The binder, an antibody Fv, covers a surface of helices, strands and loops on a DUF4258 domain-containing protein from Thermodesulfobacteriota.

Target sequence: MDLPYEPKKLETWIQEIRLLVSLEKVSLKKHCILRMRQRRISIDEFKEAMSHAKIVEYYQDDYPLPSALILGFTALGRPLHAVAALDQNSEMLWIITLYEPTIELWDDQFKNRK

Starting design: VH: QVQLQQSGAELMKPGASVKISCKSTGYSLDLYPLEWIKQRPGHGLEWIGEILPANIEPNYNEKFKGKATFTADTSSNTAYMQLSSLTFEDSAVYYCARPTPGDLPMSLGYWGQGTSVTVSS VL: DIVMTQSPSSLSASLGGRVTITCKASQDIDDSLGWYQHRPGKGPRLLIHYDGGLPPGIPSRFSGGGSGRDYSFNISNLEPEDIATYYCLQNFDDSTFGGGTKLEIK

Co-folded model of the target and the binder:
């Protein structure tokens, strides 16, 4: 688990992520699109879950961009995890990994690994 | 800095099984898919498949289904590939590799050092 | 499966020279192709991103381009450390390497 990050910087980071989602400035890697189809995750479910996402883990030193594991829920309560990288130069949110977490591997809140 | 450290060389008999490890440092293993690649002399590089360690969700090249099995232990930040029913054609160097963020599609920017598997009687 | 046809299978060139390697995909792969170097005794490394960009630390004498089904890779001002086998990799649908191009420098 990474060291705690300054709460105000994390708040700013997640607010920027949510803003980019609302502006549809999100790039889904081909791998993520294929996984969405396999897991029957619609683009609307993805956008809904991510518009209220929270940071679960933040990786400031990831290369070439900082990344974070973020958590959101669809209207029907479906949990979604995404690994996202914020590219401030291109004003784009890159979705690197997208999946539905399971209780076999995660706690009831989907915030801590078992 | 991201590193993928693979287990050492293996000398195996036909019909045996071998398990190759790939330990990540510098990032949590479950952030990215992990790719497995075979380099057989005279045959170039072949993609074996990938695993999403966060869900333990493998995707195999059809050619390697039944031959390769991917697992991961995220608590030790280590992924594994098991090769079963070894034949002389499984003699190769095997690599793990990780994509980099910011590219579409993700290019494989981090590579392990390779694990040599030699199958001989 | 998407087949990547890489040409030529081998090249011989002079120091300071220029070489071109091509990959042709069996279908449109929407620029989802990268280029990799595999030097003897070392692991493979990424040289060219799918969009033609260079990872940090890769010299600008390496370049790549193309679209659709047809992609090219160039090395200018050849140096001795460029002796290697070069591969394209598509990851539009699963992943498929080209057959490789072994480069020798005279």

All structures and effects are computed, each effect resting on a model's rating of the predicted interface rather than a measurement. Numbering is sequential along each chain, not an antibody scheme, and residues without a chain label are the target's. Each round mutates the reference, the best design so far. The starting design has no reliable pose, so its contacts are unknown.

Round 1 makes heavy-chain L to Q at position 31 and G to S at position 102, with light-chain P to A at position 56. The modelled complex seems more loosely bound. Its pose remains uncertain, so contacts offer no explanation.

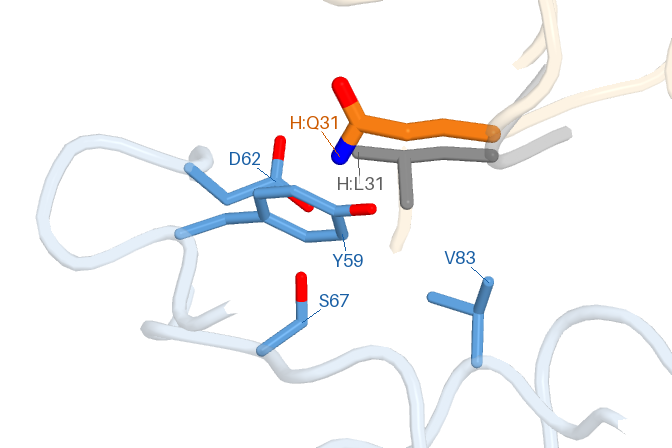
Heavy-chain L to Q at position 31 near Y59 and V83, with the old side chain gray, the new orange and the target blue. These views use one predicted model apiece and draw its polar contacts as dashes; only those that persist from model to model count as bonds in the text.

Round 2 makes heavy-chain N to A at position 55 and M to T at position 106, with light-chain N to R at position 91. The predicted result is a poorer binder, again without a trustworthy pose.

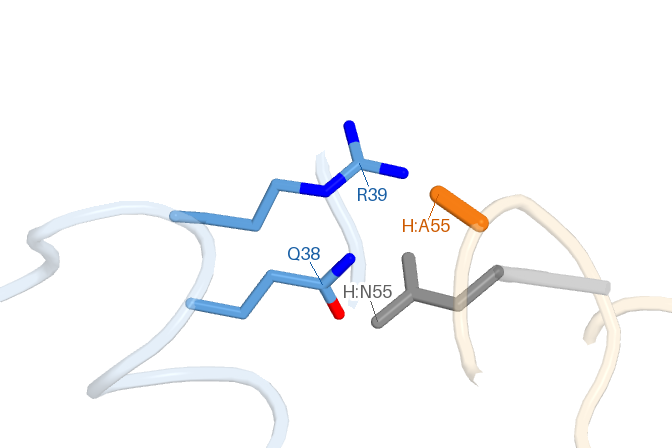
Heavy-chain N to A at position 55 near Q38 and R39, with the old binder superimposed.

Round 3 makes heavy-chain A to G at position 54 and L to F at position 104. In the model, the pair appears to impair binding. The pose stays unresolved, and the starting design remains the reference.

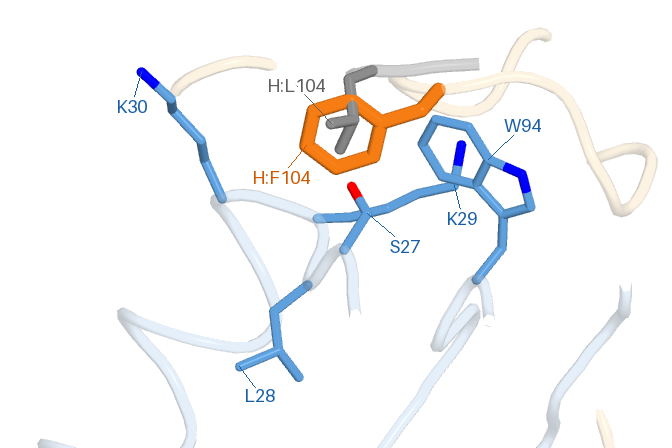
Heavy-chain L to F at position 104 near K29, K30 and W94.

Round 4 makes heavy-chain Y to L at position 32, L to F at position 104 and P to I at position 105, with light-chain F to L at position 92. The predicted complex seems far more tightly bound and becomes the reference. A defined pose emerges, with heavy-chain F104 against K29, L65 and W94, and light-chain L92 against K30. Heavy-chain L32 grazes V83, I96 and T97, and heavy-chain I105 grazes K29 and H31. The phenyl ring plausibly suits its largely nonpolar site, but round 3 shows that it does not guarantee a gain.

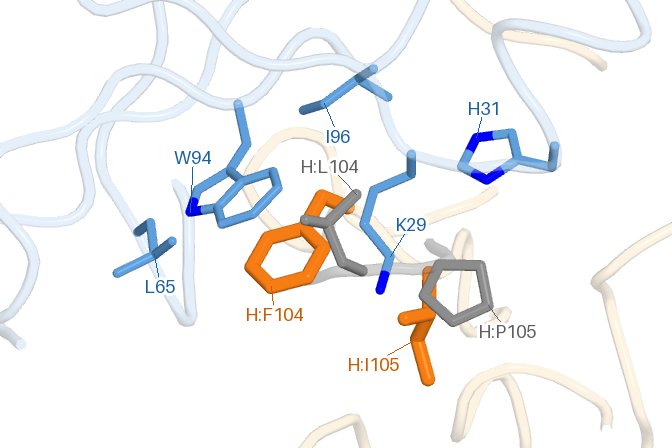
Heavy-chain L to F at position 104 and P to I at position 105 near K29, H31 and W94, with the old binder superimposed.

Round 5 makes heavy-chain L to Y at position 31 and E to R at position 57, with light-chain H to I at position 49 and Y to S at position 50. In order, the old residues contact Y59, L69, T97 and W106; Q38 and R39; Y63; and P64 and L65. Predicted binding is essentially unchanged, and the reference stands. Heavy-chain Y31 packs against Y59, V83 and Y99, while salt bridges to R35 and R39 disappear and the light-chain hold on Y63 to L65 fades. Gains may offset losses.

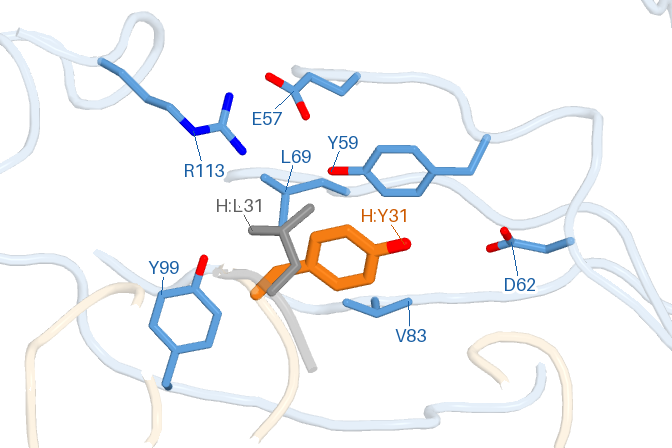
Heavy-chain L to Y at position 31 near Y59, V83 and Y99.

Round 6 makes heavy-chain P to E at position 33 and I to T at position 105, with light-chain S to Y at position 32. The proline grazes T97, the isoleucine grazes K29 and H31, and the serine has no stable partner. The mutations appear to enhance modelled binding and are kept. Heavy-chain E33 forms a salt bridge with R39, and light-chain Y32 packs against and hydrogen-bonds to K30 and H31. Either could explain the gain, whereas heavy-chain T105 makes no lasting contact.

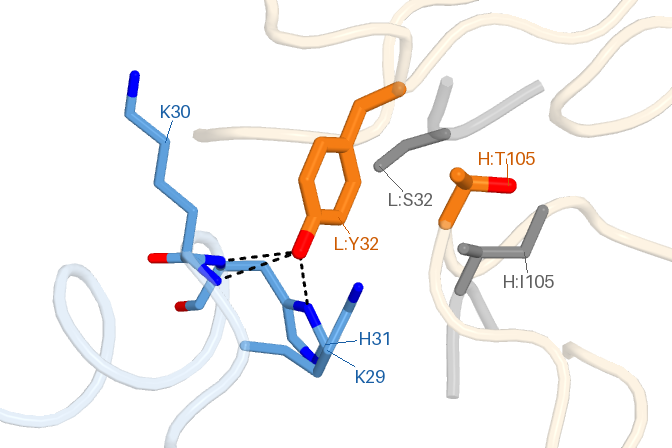
Light-chain S to Y at position 32 and heavy-chain I to T at position 105 near K29, K30 and H31.

Round 7 makes heavy-chain A to G at position 54 and light-chain D to L at position 93. The alanine contacts Y99 and W106, and the aspartate lies against L34. The complex is predicted to be tighter and becomes the reference. Both new residues touch the target only lightly, but heavy-chain Y27 gains Y59 and heavy-chain S28 gains R113. The benefit may come indirectly, from a resettling of the loops.

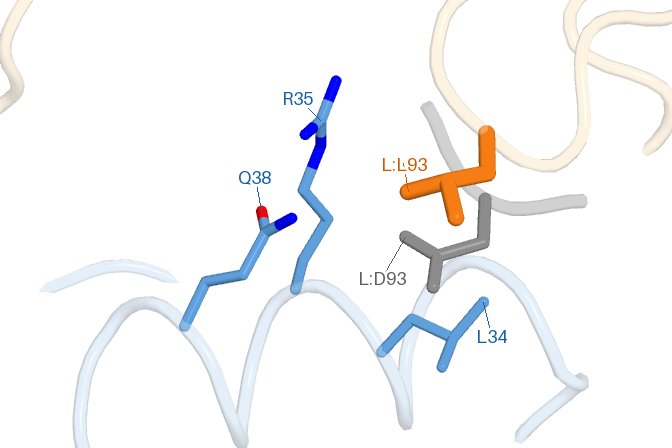
Light-chain D to L at position 93 near L34, R35 and Q38.

Round 8 makes heavy-chain L to K at position 31 and D to E at position 103. The leucine packs against Y59, L69 and V83, and the aspartate against P64. The predicted result is a much poorer binder, with no reliable pose. Burying a charge in the leucine's hydrophobic site is a likely cost, though the longer acid may contribute.

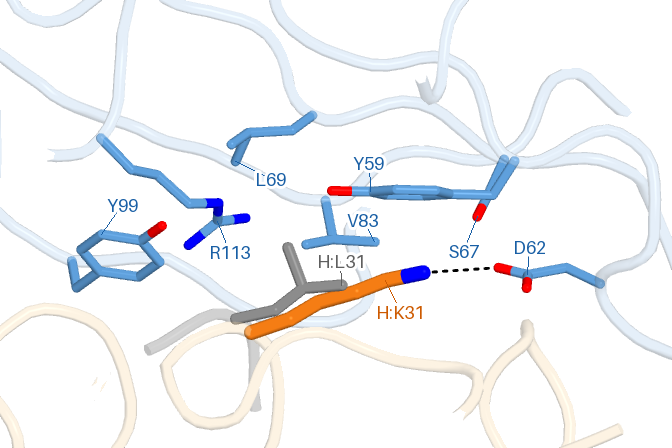
Heavy-chain L to K at position 31 near Y59, L69 and V83.

Round 9 makes heavy-chain L to Y at position 31 and N to Q at position 55, with light-chain Y to P at position 32 and P to I at position 55. In order, the old residues rest on Y59, L69 and V83; T102; K29 and H31; and Y63. Modelled binding appears impaired, and the reference stands. Heavy-chain Y31 keeps the packing and adds a hydrogen bond to S67, and heavy-chain Q55 reaches Y99 and E100. Both light-chain positions lose contact, which probably outweighs these additions.

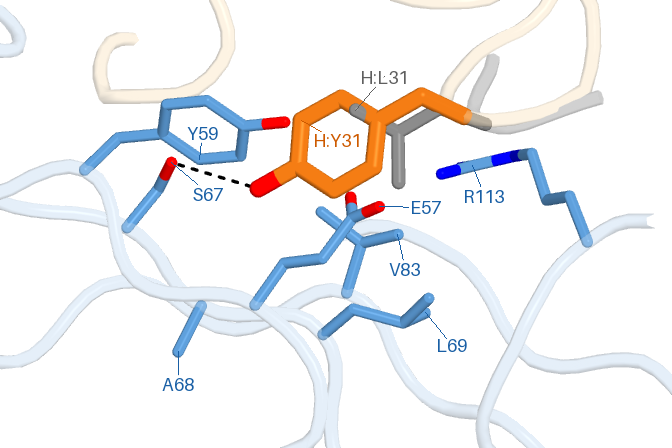
Heavy-chain L to Y at position 31 near Y59, S67 and L69.

Round 10 makes heavy-chain S to G at position 28, L to V at position 31 and P to A at position 53. The serine hydrogen-bonds to R113, the leucine occupies its hydrophobic site, and the proline brushes L105. The modelled complex seems more tightly bound and becomes the reference. Heavy-chain V31 retains Y59 and L69, heavy-chain L32 settles against T97, and heavy-chain Y110 hydrogen-bonds to D61. The mutated residues themselves touch less, so smaller side chains may let their neighbors seat better.

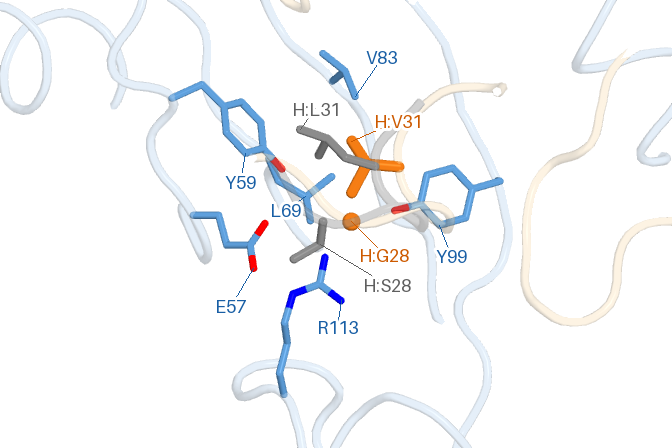
Heavy-chain L to V at position 31 and S to G at position 28 near Y59, L69 and R113.

Round 11 makes heavy-chain D to S at position 30 and Y to K at position 110. The aspartate pairs with R113, hydrogen-bonds to Y99 and W106 and lies against L105, while the tyrosine bonds to D61. The predicted result is a far poorer binder whose pose is uncertain. Losing the aspartate's network is a plausible cause, though its effect is not isolated.

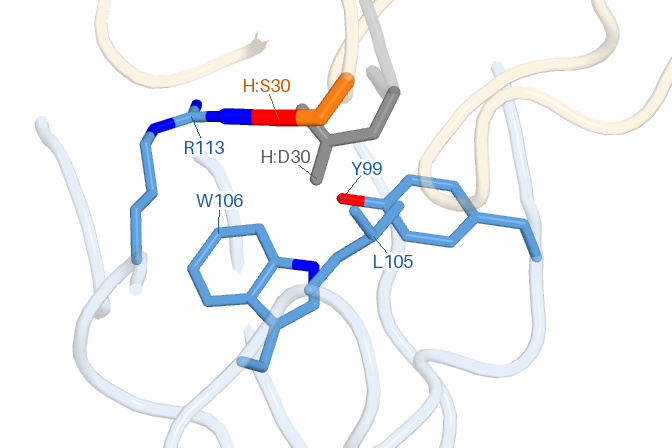
Heavy-chain D to S at position 30 near W106 and R113.

Round 12 makes heavy-chain V to P at position 31, with light-chain D to G at position 30 and P to E at position 55. The old residues pack against Y59 and L69, K30, and Y63, respectively. Modelled binding appears severely impaired, and no dependable pose remains. Proline may distort the heavy-chain loop, and the light chain gives up packing partners for K30 and Y63.

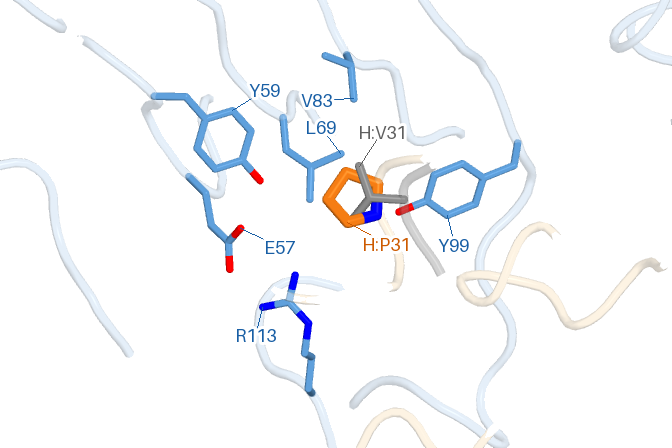
Heavy-chain V to P at position 31 near Y59 and L69.

Round 13 makes heavy-chain D to L at position 30, L to V at position 52 and G to I at position 102. The aspartate holds its network around R113, the leucine brushes R39, and the glycine skims P64, L65, S67 and A85. The predicted complex seems far looser. Heavy-chain L30 packs against L105 and W106 without the polar bonds, heavy-chain I102 meets Y63 and P64, and heavy-chain E33 loses R39. Nonpolar packing apparently fails to replace the charge pairs.

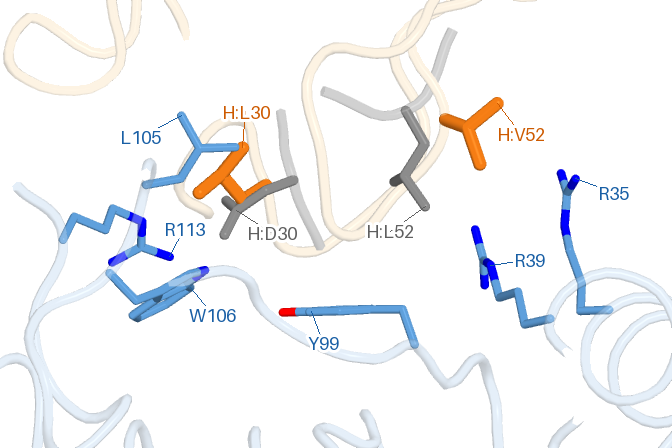
Heavy-chain D to L at position 30 and L to V at position 52 near R39, W106 and R113.

Round 14 makes heavy-chain E to P at position 33, P to L at position 101 and F to H at position 104. The glutamate bridges R35 and R39, the proline rests on Y59, and the phenylalanine on K29, W94 and I96. The prediction is a poorer binder. Heavy-chain L101 adds V83 and D62, but heavy-chain P33 cannot form salt bridges and the more polar heavy-chain H104 loses I96. Those losses probably dominate.

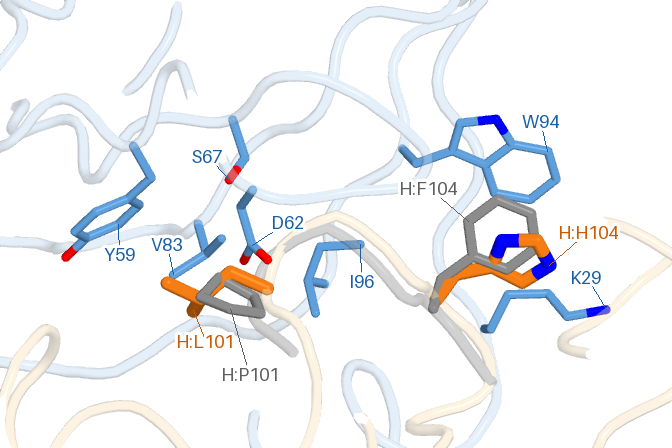
Heavy-chain P to L at position 101 and F to H at position 104 near Y59, W94 and I96.

Round 15 makes heavy-chain G to M at position 102 and light-chain L to F at position 54. The glycine lies close to P64, L65, S67 and A85, and the leucine's backbone bonds to Y63. Modelled binding appears greatly impaired. The backbone bond survives and heavy-chain M102 packs widely, reaching W94 and I96, yet heavy-chain E33 and I56 lose R39. The added bulk may displace the rest of the binder.

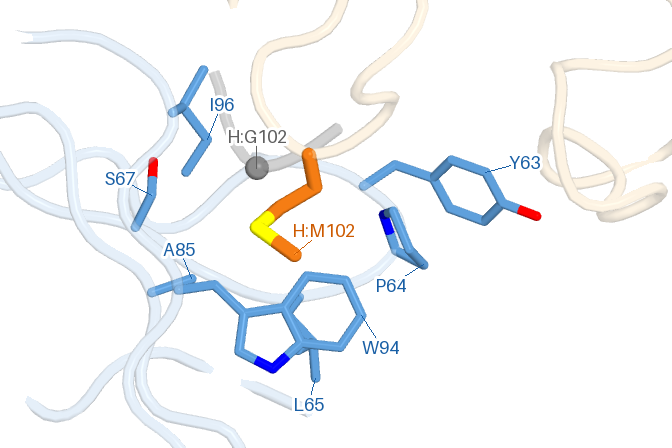
Heavy-chain G to M at position 102 near L65, A85 and W94.

Round 16 makes heavy-chain I to G at position 56, G to L at position 102 and F to N at position 104. The isoleucine rests on R39, the glycine skims P64 and its neighbors, and the phenylalanine lies against K29, W94 and I96. The predicted complex seems much more loosely bound. The binder adopts a different pose, with heavy-chain L102 on L65 and I96 and heavy-chain N104 on K29 and K30. Crowding and the missing aromatic ring may both disfavor the earlier fit.

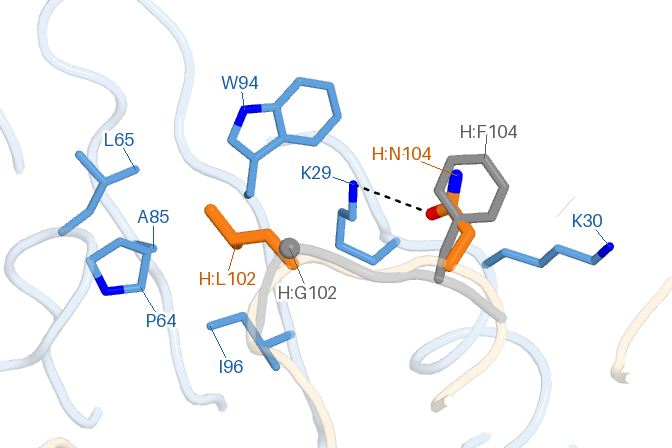
Heavy-chain G to L at position 102 and F to N at position 104 near K29, L65 and I96, with the old binder superimposed.

Round 17 makes heavy-chain N to F at position 59 and Y to F at position 110, with light-chain Y to R at position 32. The asparagine brushes R35, the heavy-chain tyrosine bonds to D61, and the light-chain tyrosine holds K29 and H31. The predicted result is a far poorer binder. No new residue keeps steady contact, probably because phenylalanine lacks the hydroxyl for D61 and arginine is repelled near K29 and K30.

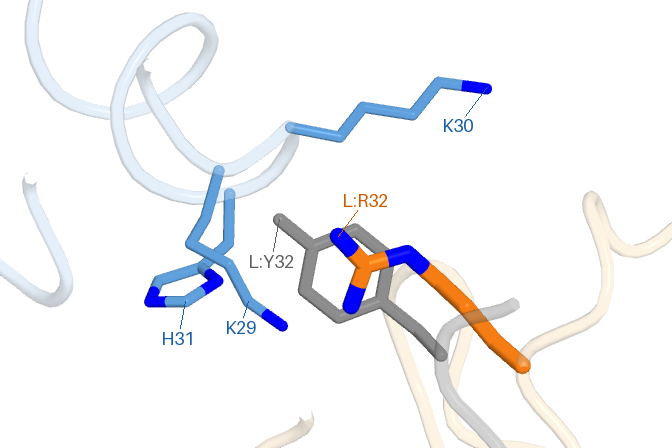
Light-chain Y to R at position 32 near K29, K30 and H31.

The best design is that of round 10, which also carries the mutations of rounds 4, 6 and 7. It has a confident pose and is predicted to bind far better than the start.

Final design: VH: QVQLQQSGAELMKPGASVKISCKSTGYGLDVLELEWIKQRPGHGLEWIGEILAGNIEPNYNEKFKGKATFTADTSSNTAYMQLSSLTFEDSAVYYCARPTPGDFTMSLGYWGQGTSVTVSS VL: DIVMTQSPSSLSASLGGRVTITCKASQDIDDYLGWYQHRPGKGPRLLIHYDGGLPPGIPSRFSGGGSGRDYSFNISNLEPEDIATYYCLQNLLDSTFGGGTKLEIK

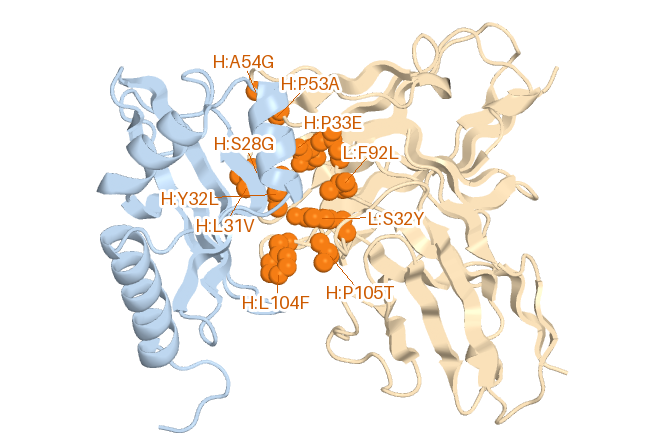
The whole final complex, with the target pale blue, the binder pale orange and side chains that differ from the start as orange spheres.

Because mutations come in groups, single-position preferences are inferences. The predictions favor acids facing the target's arginines: heavy-chain D30 for R113, heavy-chain E33 for R35 and R39, and heavy-chain E50 for R35. They favor nonpolar side chains on the strands, with heavy-chain V31 on Y59 and L69, heavy-chain L32 on V83 and T97, and aromatic heavy-chain F104 on W94 and I96. Tyrosine suits light-chain position 32, against K29 and H31, and heavy-chain position 110, opposite D61. Light-chain L92 and L93 cover the helix around L34, and light-chain P55 rests on Y63.

The predictions argue against removing the acids at heavy-chain positions 30 and 33, placing lysine or proline at heavy-chain position 31, and bringing positive charge toward K29 and K30. Heavy-chain position 102 is best left as glycine, since every design with a side chain there fares worse, even when it adds contacts.